# Mutating a nanobody against a Bacteroidota ferredoxin

Target, a ferredoxin from Bacteroidota: MGQITIENLNNKEISNTDNSKSVLDIIHESGIDWMHACGKKGRCTTCKIIVVEGADQLSPIEETEQLLFDAGKLQSGERVACQAKLLGDVKVRVADKNKFPHMTYTA

Starting nanobody (VHH): QLQLVESGGGLVQAGGSMRLSCAASGSIIFYIMGWHRQAPGKQRELVAAIYGGRTEYDDSVKGRFTISRDNTKNTVYLQMNSLKVEDTAVYYCARKLGSDYRPSYWGQGTQVTVSS

Structure prediction before any mutation:
């Protein structure tokens, strides 16, 4: 059980009770558009989240995500939403590169 | 490149206590952290692991050892109480990968010797 707050989407709050779902699945099931160019396979970073609070409330990094860090494709404080599961309350931001033009973001 | 540096080991009498520290050169917050030990002639084995508020212990140390972490200092601790001669080993800090606790980085180790 946990809550995702998306800081730069006017602090939109999403609650979830199924800790087997990825952060990306939770976001999509709530009706929020989020990039996922590789089809949620963890081979790209278009679904990345910038973790503002609650970093240890995401599932620990697995090998697929670590490869992206090793390749320099993820920076400190970033996670790939399709590979992270929600264990508790987190606050995240949409990265500037991954914003959709049809959506309105705050800050 | 991540570096893990253990400290706090040494000689202690049986029944005594000792606290090990593991300083990481980078952030550990997204990773499971663990302590392993290797006694002479034996394989390296998991002693304790921690992620967030969750901890796991080998049965041989439950109730005597406590793992903790300070994410702001990127440091992991192992408090060892009621030490036994059988606890004599080199203790290694590890940053672990994924839910199957696969180590991805190891420290150099710190010797713990428990005398009778």
């Amino acid at each position: 059980m946990g809550q995702i707050t998306i800081e730069n989407l006017n602090n939109k709050e999403i609650s979830n009770t199924d800790n087997s779902k990825s952060v990306l699945d939770i976001i999509h099931e709530s009706g929020i558009d989020w990039m996922h160019a590789c089809g949620k396979k963890g081979r790209c970073t278009t679904c990345k989240i910038i973790v503002v609070e609650g970093a240890d409330q995401l599932s620990p990094i697995e090998e697929t995500e670590q490869l992206l860090f090793d390749a320099g494709k993820l920076q400190s404080g970033e996670r790939v939403a399709c590979q992270a599961k929600l264990l508790g309350d987190v606050k995240v931001r949409v990265a500037d590169k991954n914003k959709f033009p049809h959506m309105t973001y705050t800050a | 490149q991540l570096q893990l540096v253990e400290s706090g080991g040494g000689l202690v009498q049986a029944g005594g206590s000792m606290r090990l520290s593991c300083a990481a050169s980078g952030s550990i917050i997204f990773y499971i952290m663990g302590w392993h030990r290797q006694a002479p002639g034996k394989q390296r084995e998991l002693v304790a692991a921690i992620y967030g508020g969750r901890t796991e212990y080998d049965d041989s140390v439950k109730g005597r050892f406590t793992i903790s972490r300070d994410n702001t200092k990127n440091t992991v601790y192992l408090q060892m109480n009621s030490l036994k001669v059988e606890d004599t080993a080199v203790y290694y800090c590890a940053r672990k990968l994924g839910s199957d606790y696969r180590p991805s980085y190891w420290g150099q180790g710190t010797q713990v010797t428990v005398s009778s």

The site centres on a target loop that includes A55, D56, L58, S59, P60, I61 and E62. Helical residues E63, Q66 and F69 follow it, with S76, R79 and L87 nearby. Numbering is sequential along each chain and follows no antibody scheme. All structures here are computed, and every verdict on binding comes from a prediction rather than a measurement.

In the starting binder's CDR1, I29 rests on target A55, while F30 spreads over target V51, A55, I61, G77 and R79 and forms a backbone hydrogen bond with I61. Binder Y31 meets target I61 and Q66, and I32 touches target P60. In CDR2, Y51 lies along the target loop. In CDR3, L97 contacts target I61 and Q66, the backbones of G98 and S99 hydrogen-bond to target I61 and E62 respectively, and R102 forms a salt bridge with target E63.

## Step 1: I29V/F30S

I29V/F30S ranks higher than the starting design and becomes the current lead. Binder V29 still touches target A55. S30 keeps the backbone hydrogen bond and packing with target I61 but gives up the ring's contacts with V51, A55, G77 and R79. Binder S99 also loses its bond to target E62. The bulky ring may cost more to accommodate than it returns, though the two mutations cannot be judged separately.

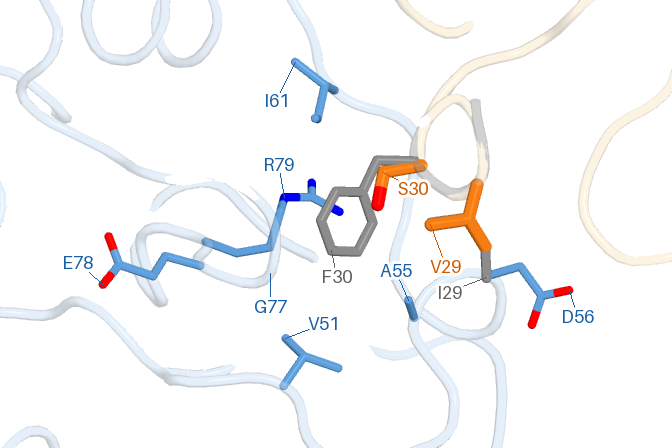
I29V/F30S, with old side chains in gray, new ones in orange and target residues, including V51, A55, I61 and R79, in blue. These views use one predicted model apiece and draw its polar contacts as dashes; the text counts only contacts that most of the models share.

## Step 2: Y51F/L97Y

With Y51F/L97Y, the design ranks lower than the current lead. Lacking the hydroxyl, binder F51 cannot hydrogen-bond to the backbone of target L58, and it loses S59 while staying on D56 and P60. In CDR3, Y97 trades target I61 for E62 and retains E63 and Q66. The missing hydrogen bond is a plausible cause, but either mutation could contribute.

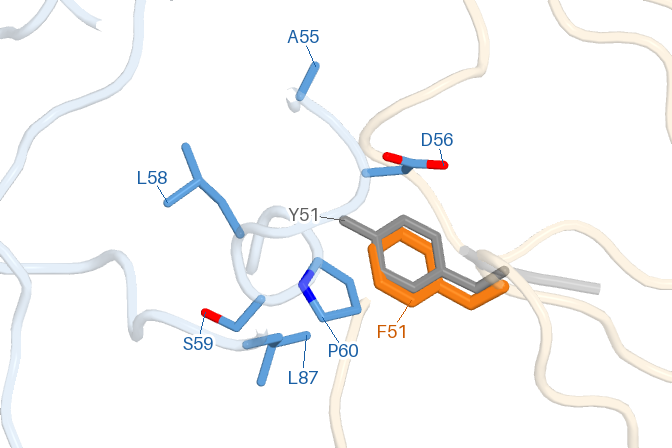
Y51F beside target D56, L58, S59 and P60.

## Step 3: V29I/S30Y

V29I/S30Y is expected to be a weaker binder, so the current lead stands. Binder I29 touches target A55 as valine does. Y30 keeps the backbone bond to target I61 and adds packing on A55 and R79, and binder S99 regains its bond to target E62. CDR1 now resembles its starting form, and the added contacts bring no net benefit.

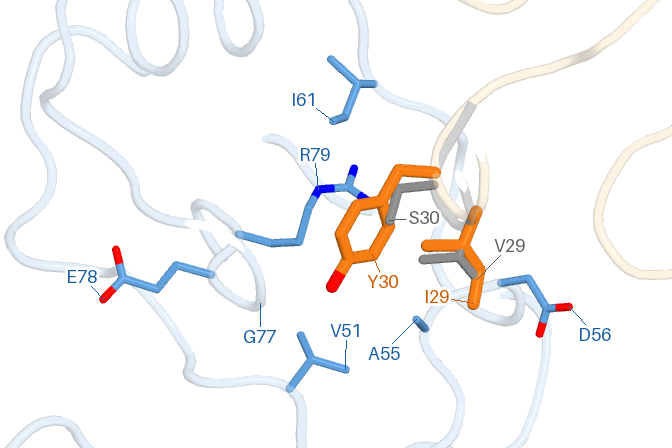
V29I/S30Y with target A55, I61 and R79 among the surrounding residues.

## Step 4: Y51A/G52L

Y51A/G52L ranks far lower and is dropped. In the current lead, binder Y51 lies against target D56, S59 and P60 and bonds to the L58 backbone, while binder G52 only grazes target D56 and Q57. The variant cannot be placed reliably on the target. Removing the ring or crowding CDR2 with leucine could each account for this.

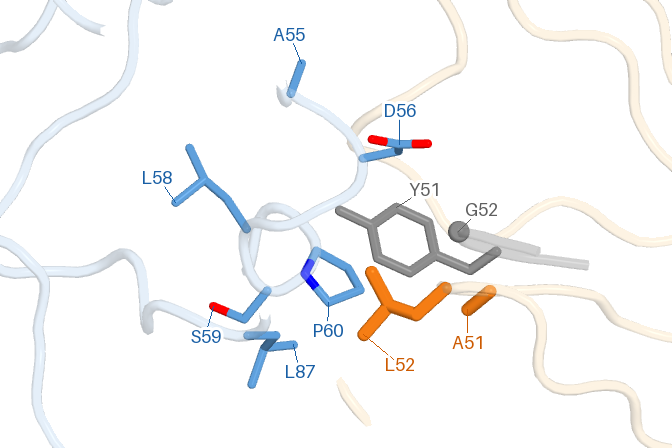
Y51A/G52L near target D56, L58, S59 and P60.

## Step 5: Y51N/G98N

The pair Y51N/G98N gives what is expected to be a much weaker binder, and neither mutation is kept. No dependable binding geometry emerges. Asparagine is probably too short to replace binder Y51 along the target loop. Binder G98 normally pairs its backbone with that of target I61, a close approach that a side chain might disturb.

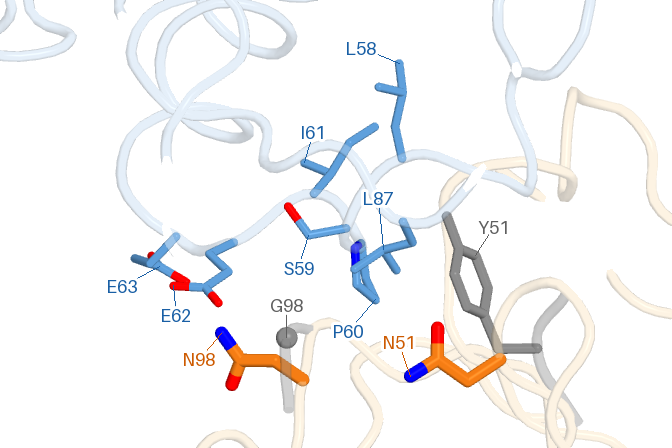
Y51N/G98N alongside target L58, P60, I61 and E62.

## Step 6: Y51P

On its own, Y51P ranks far lower than the current lead and is discarded. Binder P51 makes no lasting contact with the target, so both the tyrosine's packing and its hydrogen bond to target L58 are gone. This single mutation shows that the position matters, although proline may also distort the binder's backbone.

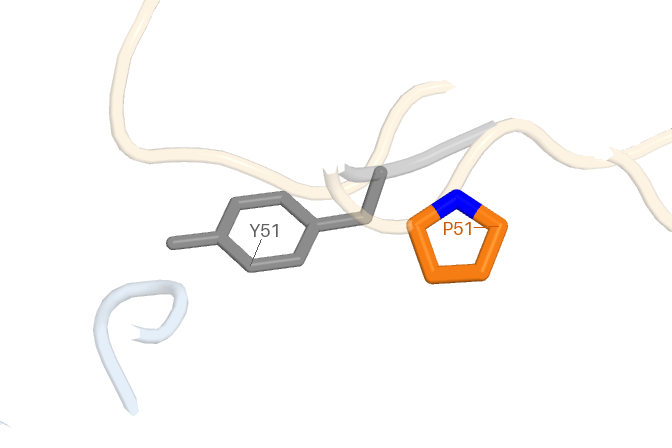
Y51P, with the old binder laid onto the new pose and no target residue near enough to draw.

## Step 7: S30L

S30L ranks lower, and serine stays. Binder L30 preserves the interactions with target I61 and reaches F69 and R79. Elsewhere, binder Y51 and R54 pick up target L87 and binder S99 bonds to target E62, while binder V29 comes away from target A55. These shifts suggest that the larger side chain nudges the nanobody into a less favorable position.

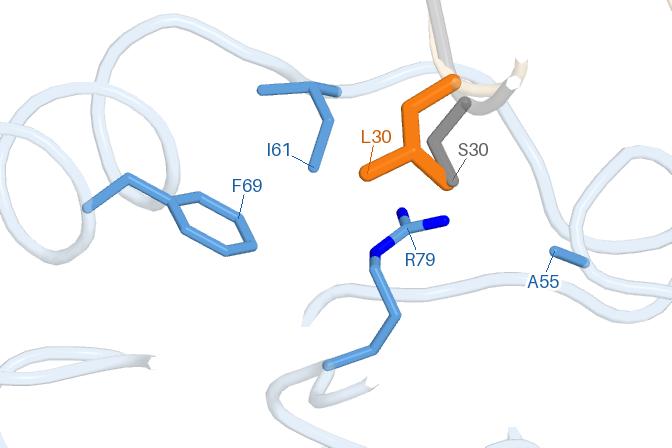
S30L among target A55, I61, F69 and R79.

## Step 8: V29H/Y51S

V29H/Y51S is expected to be a far weaker binder and is set aside. It replaces the valine that touches target A55 and the tyrosine that bonds to target L58, and the resulting complex is too uncertain to read contacts from. The result fits a need for binder Y51, though histidine may add a penalty of its own.

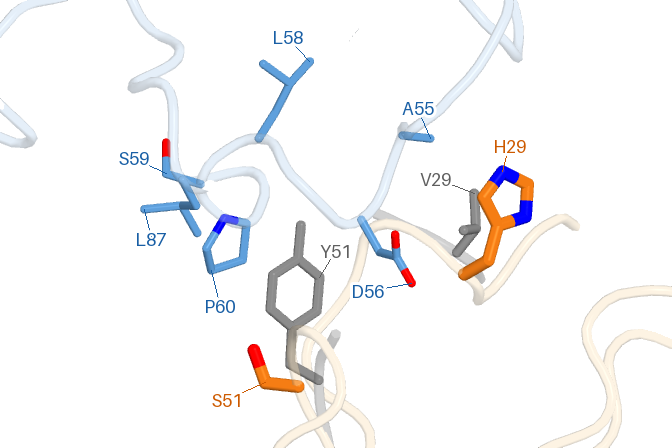
V29H/Y51S laid onto the earlier design's pose, beside target A55, D56, L58 and P60.

## Step 9: S30Y/Y31V

Combining S30Y/Y31V ranks the design far lower, leaving the current lead in place. Binder Y31 ordinarily packs against target I61 and Q66 and hydrogen-bonds to Q66. Valine has neither that reach nor a polar group, and the variant has no trustworthy placement. Since Y30 still allows a defined complex in step 3, the loss of Y31 is the likelier cause.

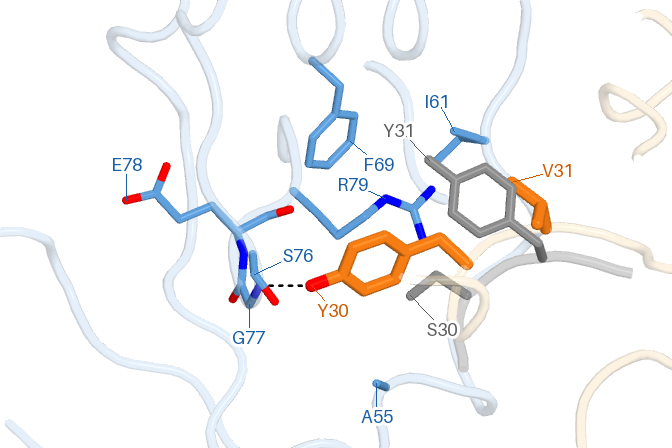
S30Y/Y31V with target A55, I61, F69 and R79.

## Step 10: S30Y/G52A

S30Y/G52A ranks lower and is not carried forward. Binder Y30 again adds target A55 and R79 to its contact with I61. Binder A52 presses on target D56, which glycine only brushes, while binder Y51 loses that contact. The new methyl group may displace Y51 from the aspartate, but its effect cannot be separated from that of Y30.

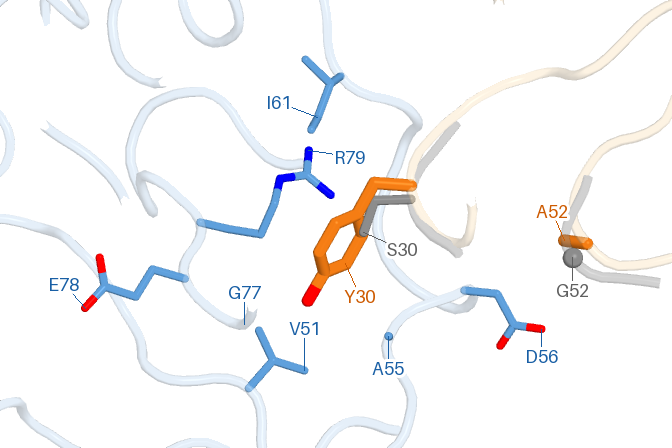
S30Y/G52A near target A55, D56, I61 and R79.

## Step 11: S30F/I32T

A weaker binder is expected from S30F/I32T, so the current lead is unchanged. Binder F30 recovers its original spread over target V51, A55, I61, G77 and R79. Binder T32 hardly reaches target P60, against which isoleucine packs. Both the renewed bulk and the thinner hydrophobic cover on the proline could play a part.

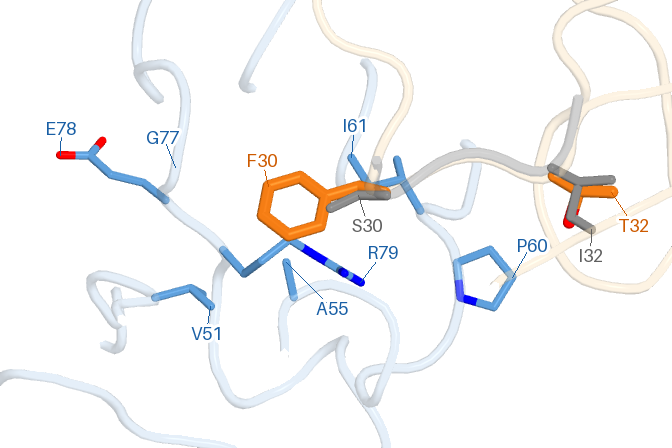
S30F/I32T beside target V51, A55, P60, I61 and R79.

## Step 12: S99R/D100S

S99R/D100S ranks higher and takes over as the current lead. Where binder S99 only skims target E62, R99 forms a salt bridge and a backbone hydrogen bond with it, although it also comes near the like charge of target K85. Binder position 100 has no stable target contact before or after, and binder L97 loses target I61. Adding an arginine and removing an aspartate both make CDR3 more positive, which probably suits this acidic stretch. Neither mutation can take the credit alone.

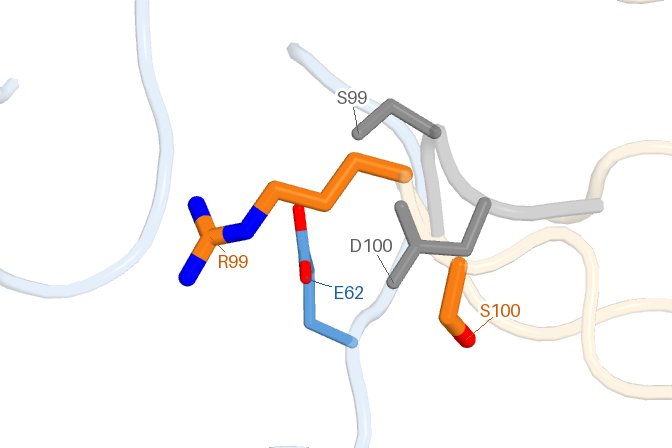
S99R/D100S with target E62.

## Step 13: V29I/S30Y

Made on the new current lead, V29I/S30Y ranks far lower and is dropped. As in step 3, binder I29 stays on target A55, and Y30 adds target A55 and R79 while holding I61. The pair is unfavorable with either CDR3, but the contacts do not explain why the penalty is larger here.

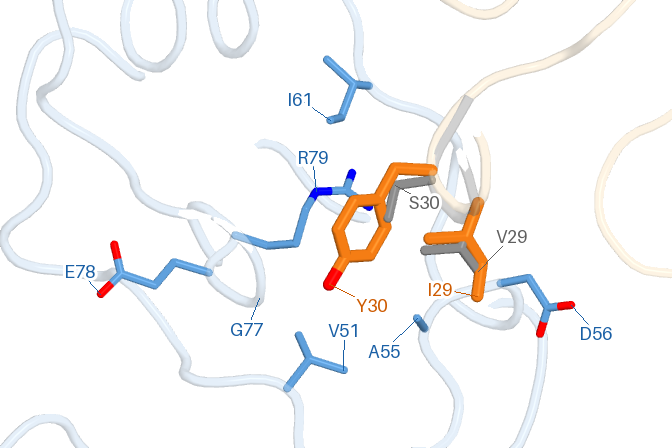
V29I/S30Y among target V51, A55, I61 and R79.

## Step 14: S30W

S30W is expected to be a weaker binder than the current lead, which keeps its serine. Beyond target I61, the tryptophan covers V51, A55, F69, G77, E78 and R79, and it adds a hydrogen bond to the A55 backbone. The loss belongs to this mutation alone, so the broad footprint presumably carries a cost, perhaps strain or the burial of charged target groups.

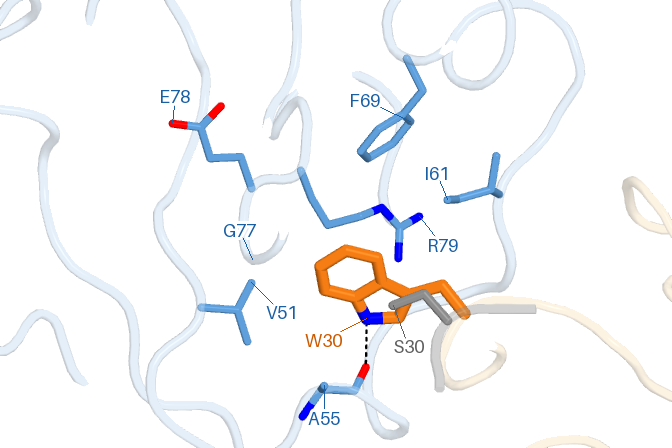
S30W with target V51, A55, I61, F69, G77, E78 and R79.

## Step 15: V29I/S30R

The V29I/S30R variant ranks lower and is not kept. Binder I29 touches target D56 as well as A55, and R30 adds target F69 while retaining the I61 interactions. The arginine forms no salt bridge, so it seems to bring bulk without a partner for its charge, though I29 may share responsibility.

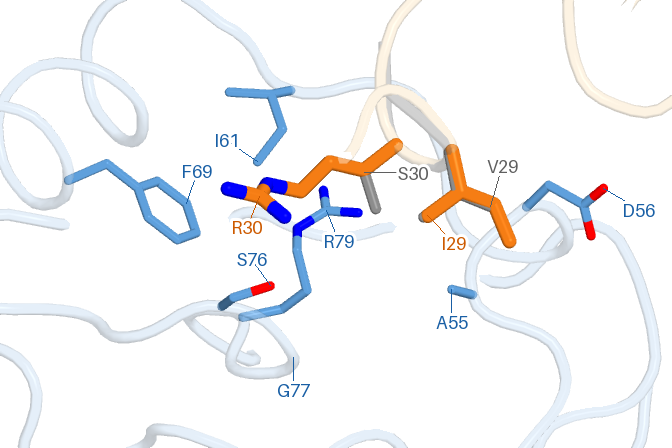
V29I/S30R near target A55, D56, I61 and F69.

## Step 16: K96L

K96L ranks higher and becomes the current lead. Neither lysine nor leucine at this CDR3 position holds a contact with the target. Binder R102 now packs against target E63, while binder R99 loses its backbone bond to target E62. The benefit is probably indirect, perhaps through the shape of CDR3, and the contacts do not settle it.

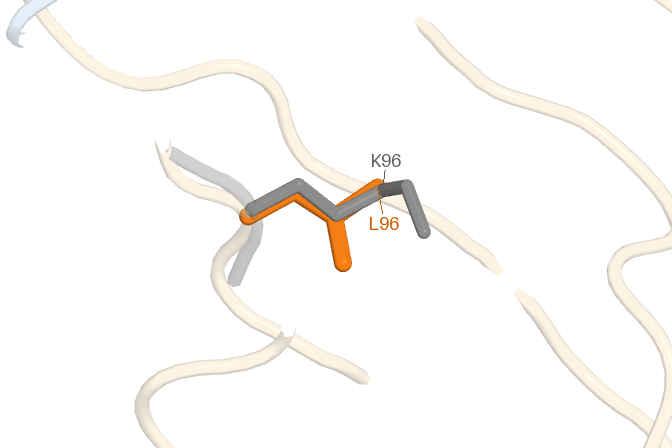
K96L, with no target residue close enough to be drawn.

## The resulting design: I29V/F30S/K96L/S99R/D100S

Best design overall: QLQLVESGGGLVQAGGSMRLSCAASGSIVSYIMGWHRQAPGKQRELVAAIYGGRTEYDDSVKGRFTISRDNTKNTVYLQMNSLKVEDTAVYYCARLLGRSYRPSYWGQGTQVTVSS

This design carries the mutations of steps 1, 12 and 16. It ranks far higher than the start, and its interface is predicted with confidence.

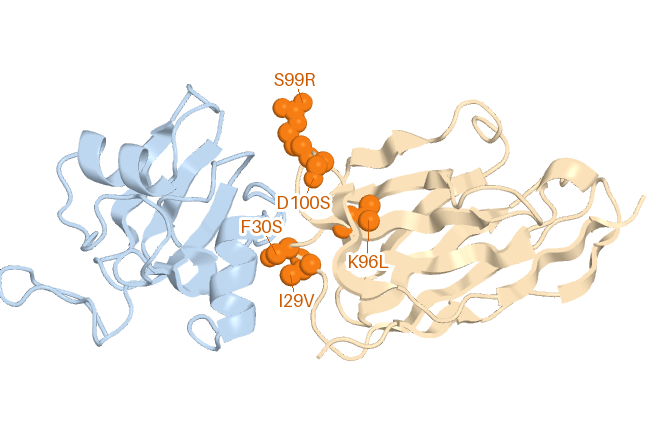
The whole final complex, with the target in pale blue, the binder in pale orange and side chains that differ from the start as orange spheres.

## What this target wants from a binder

The predictions favor a binder that grips the main chain of the target loop. Binder S30 and G98 pair their backbones with target I61, and binder Y51 hydrogen-bonds to the L58 backbone while lying across target D56, S59 and P60. Tyrosine, with both ring and hydroxyl, is the preferred residue there, as every variant that replaces it ranks lower. Binder Y31 on target I61 and Q66, I32 on target P60, V29 on target A55 and D56, and L97 on target E63 and Q66 also look worth keeping, as do binder G52 and G98, although that evidence comes only from paired mutations.

At binder position 30, the predictions favor the small serine. Leucine and tryptophan each rank lower alone, and phenylalanine, tyrosine and arginine do so in pairs, even though all touch more of the target.

In CDR3, they favor leucine at 96, with R102 paired to target E63, and R99 together with S100 near the acidic patch, although R99 is not among the final model's contacts. The changes to avoid are adding bulk at binder position 30 and removing the tyrosines that line the site.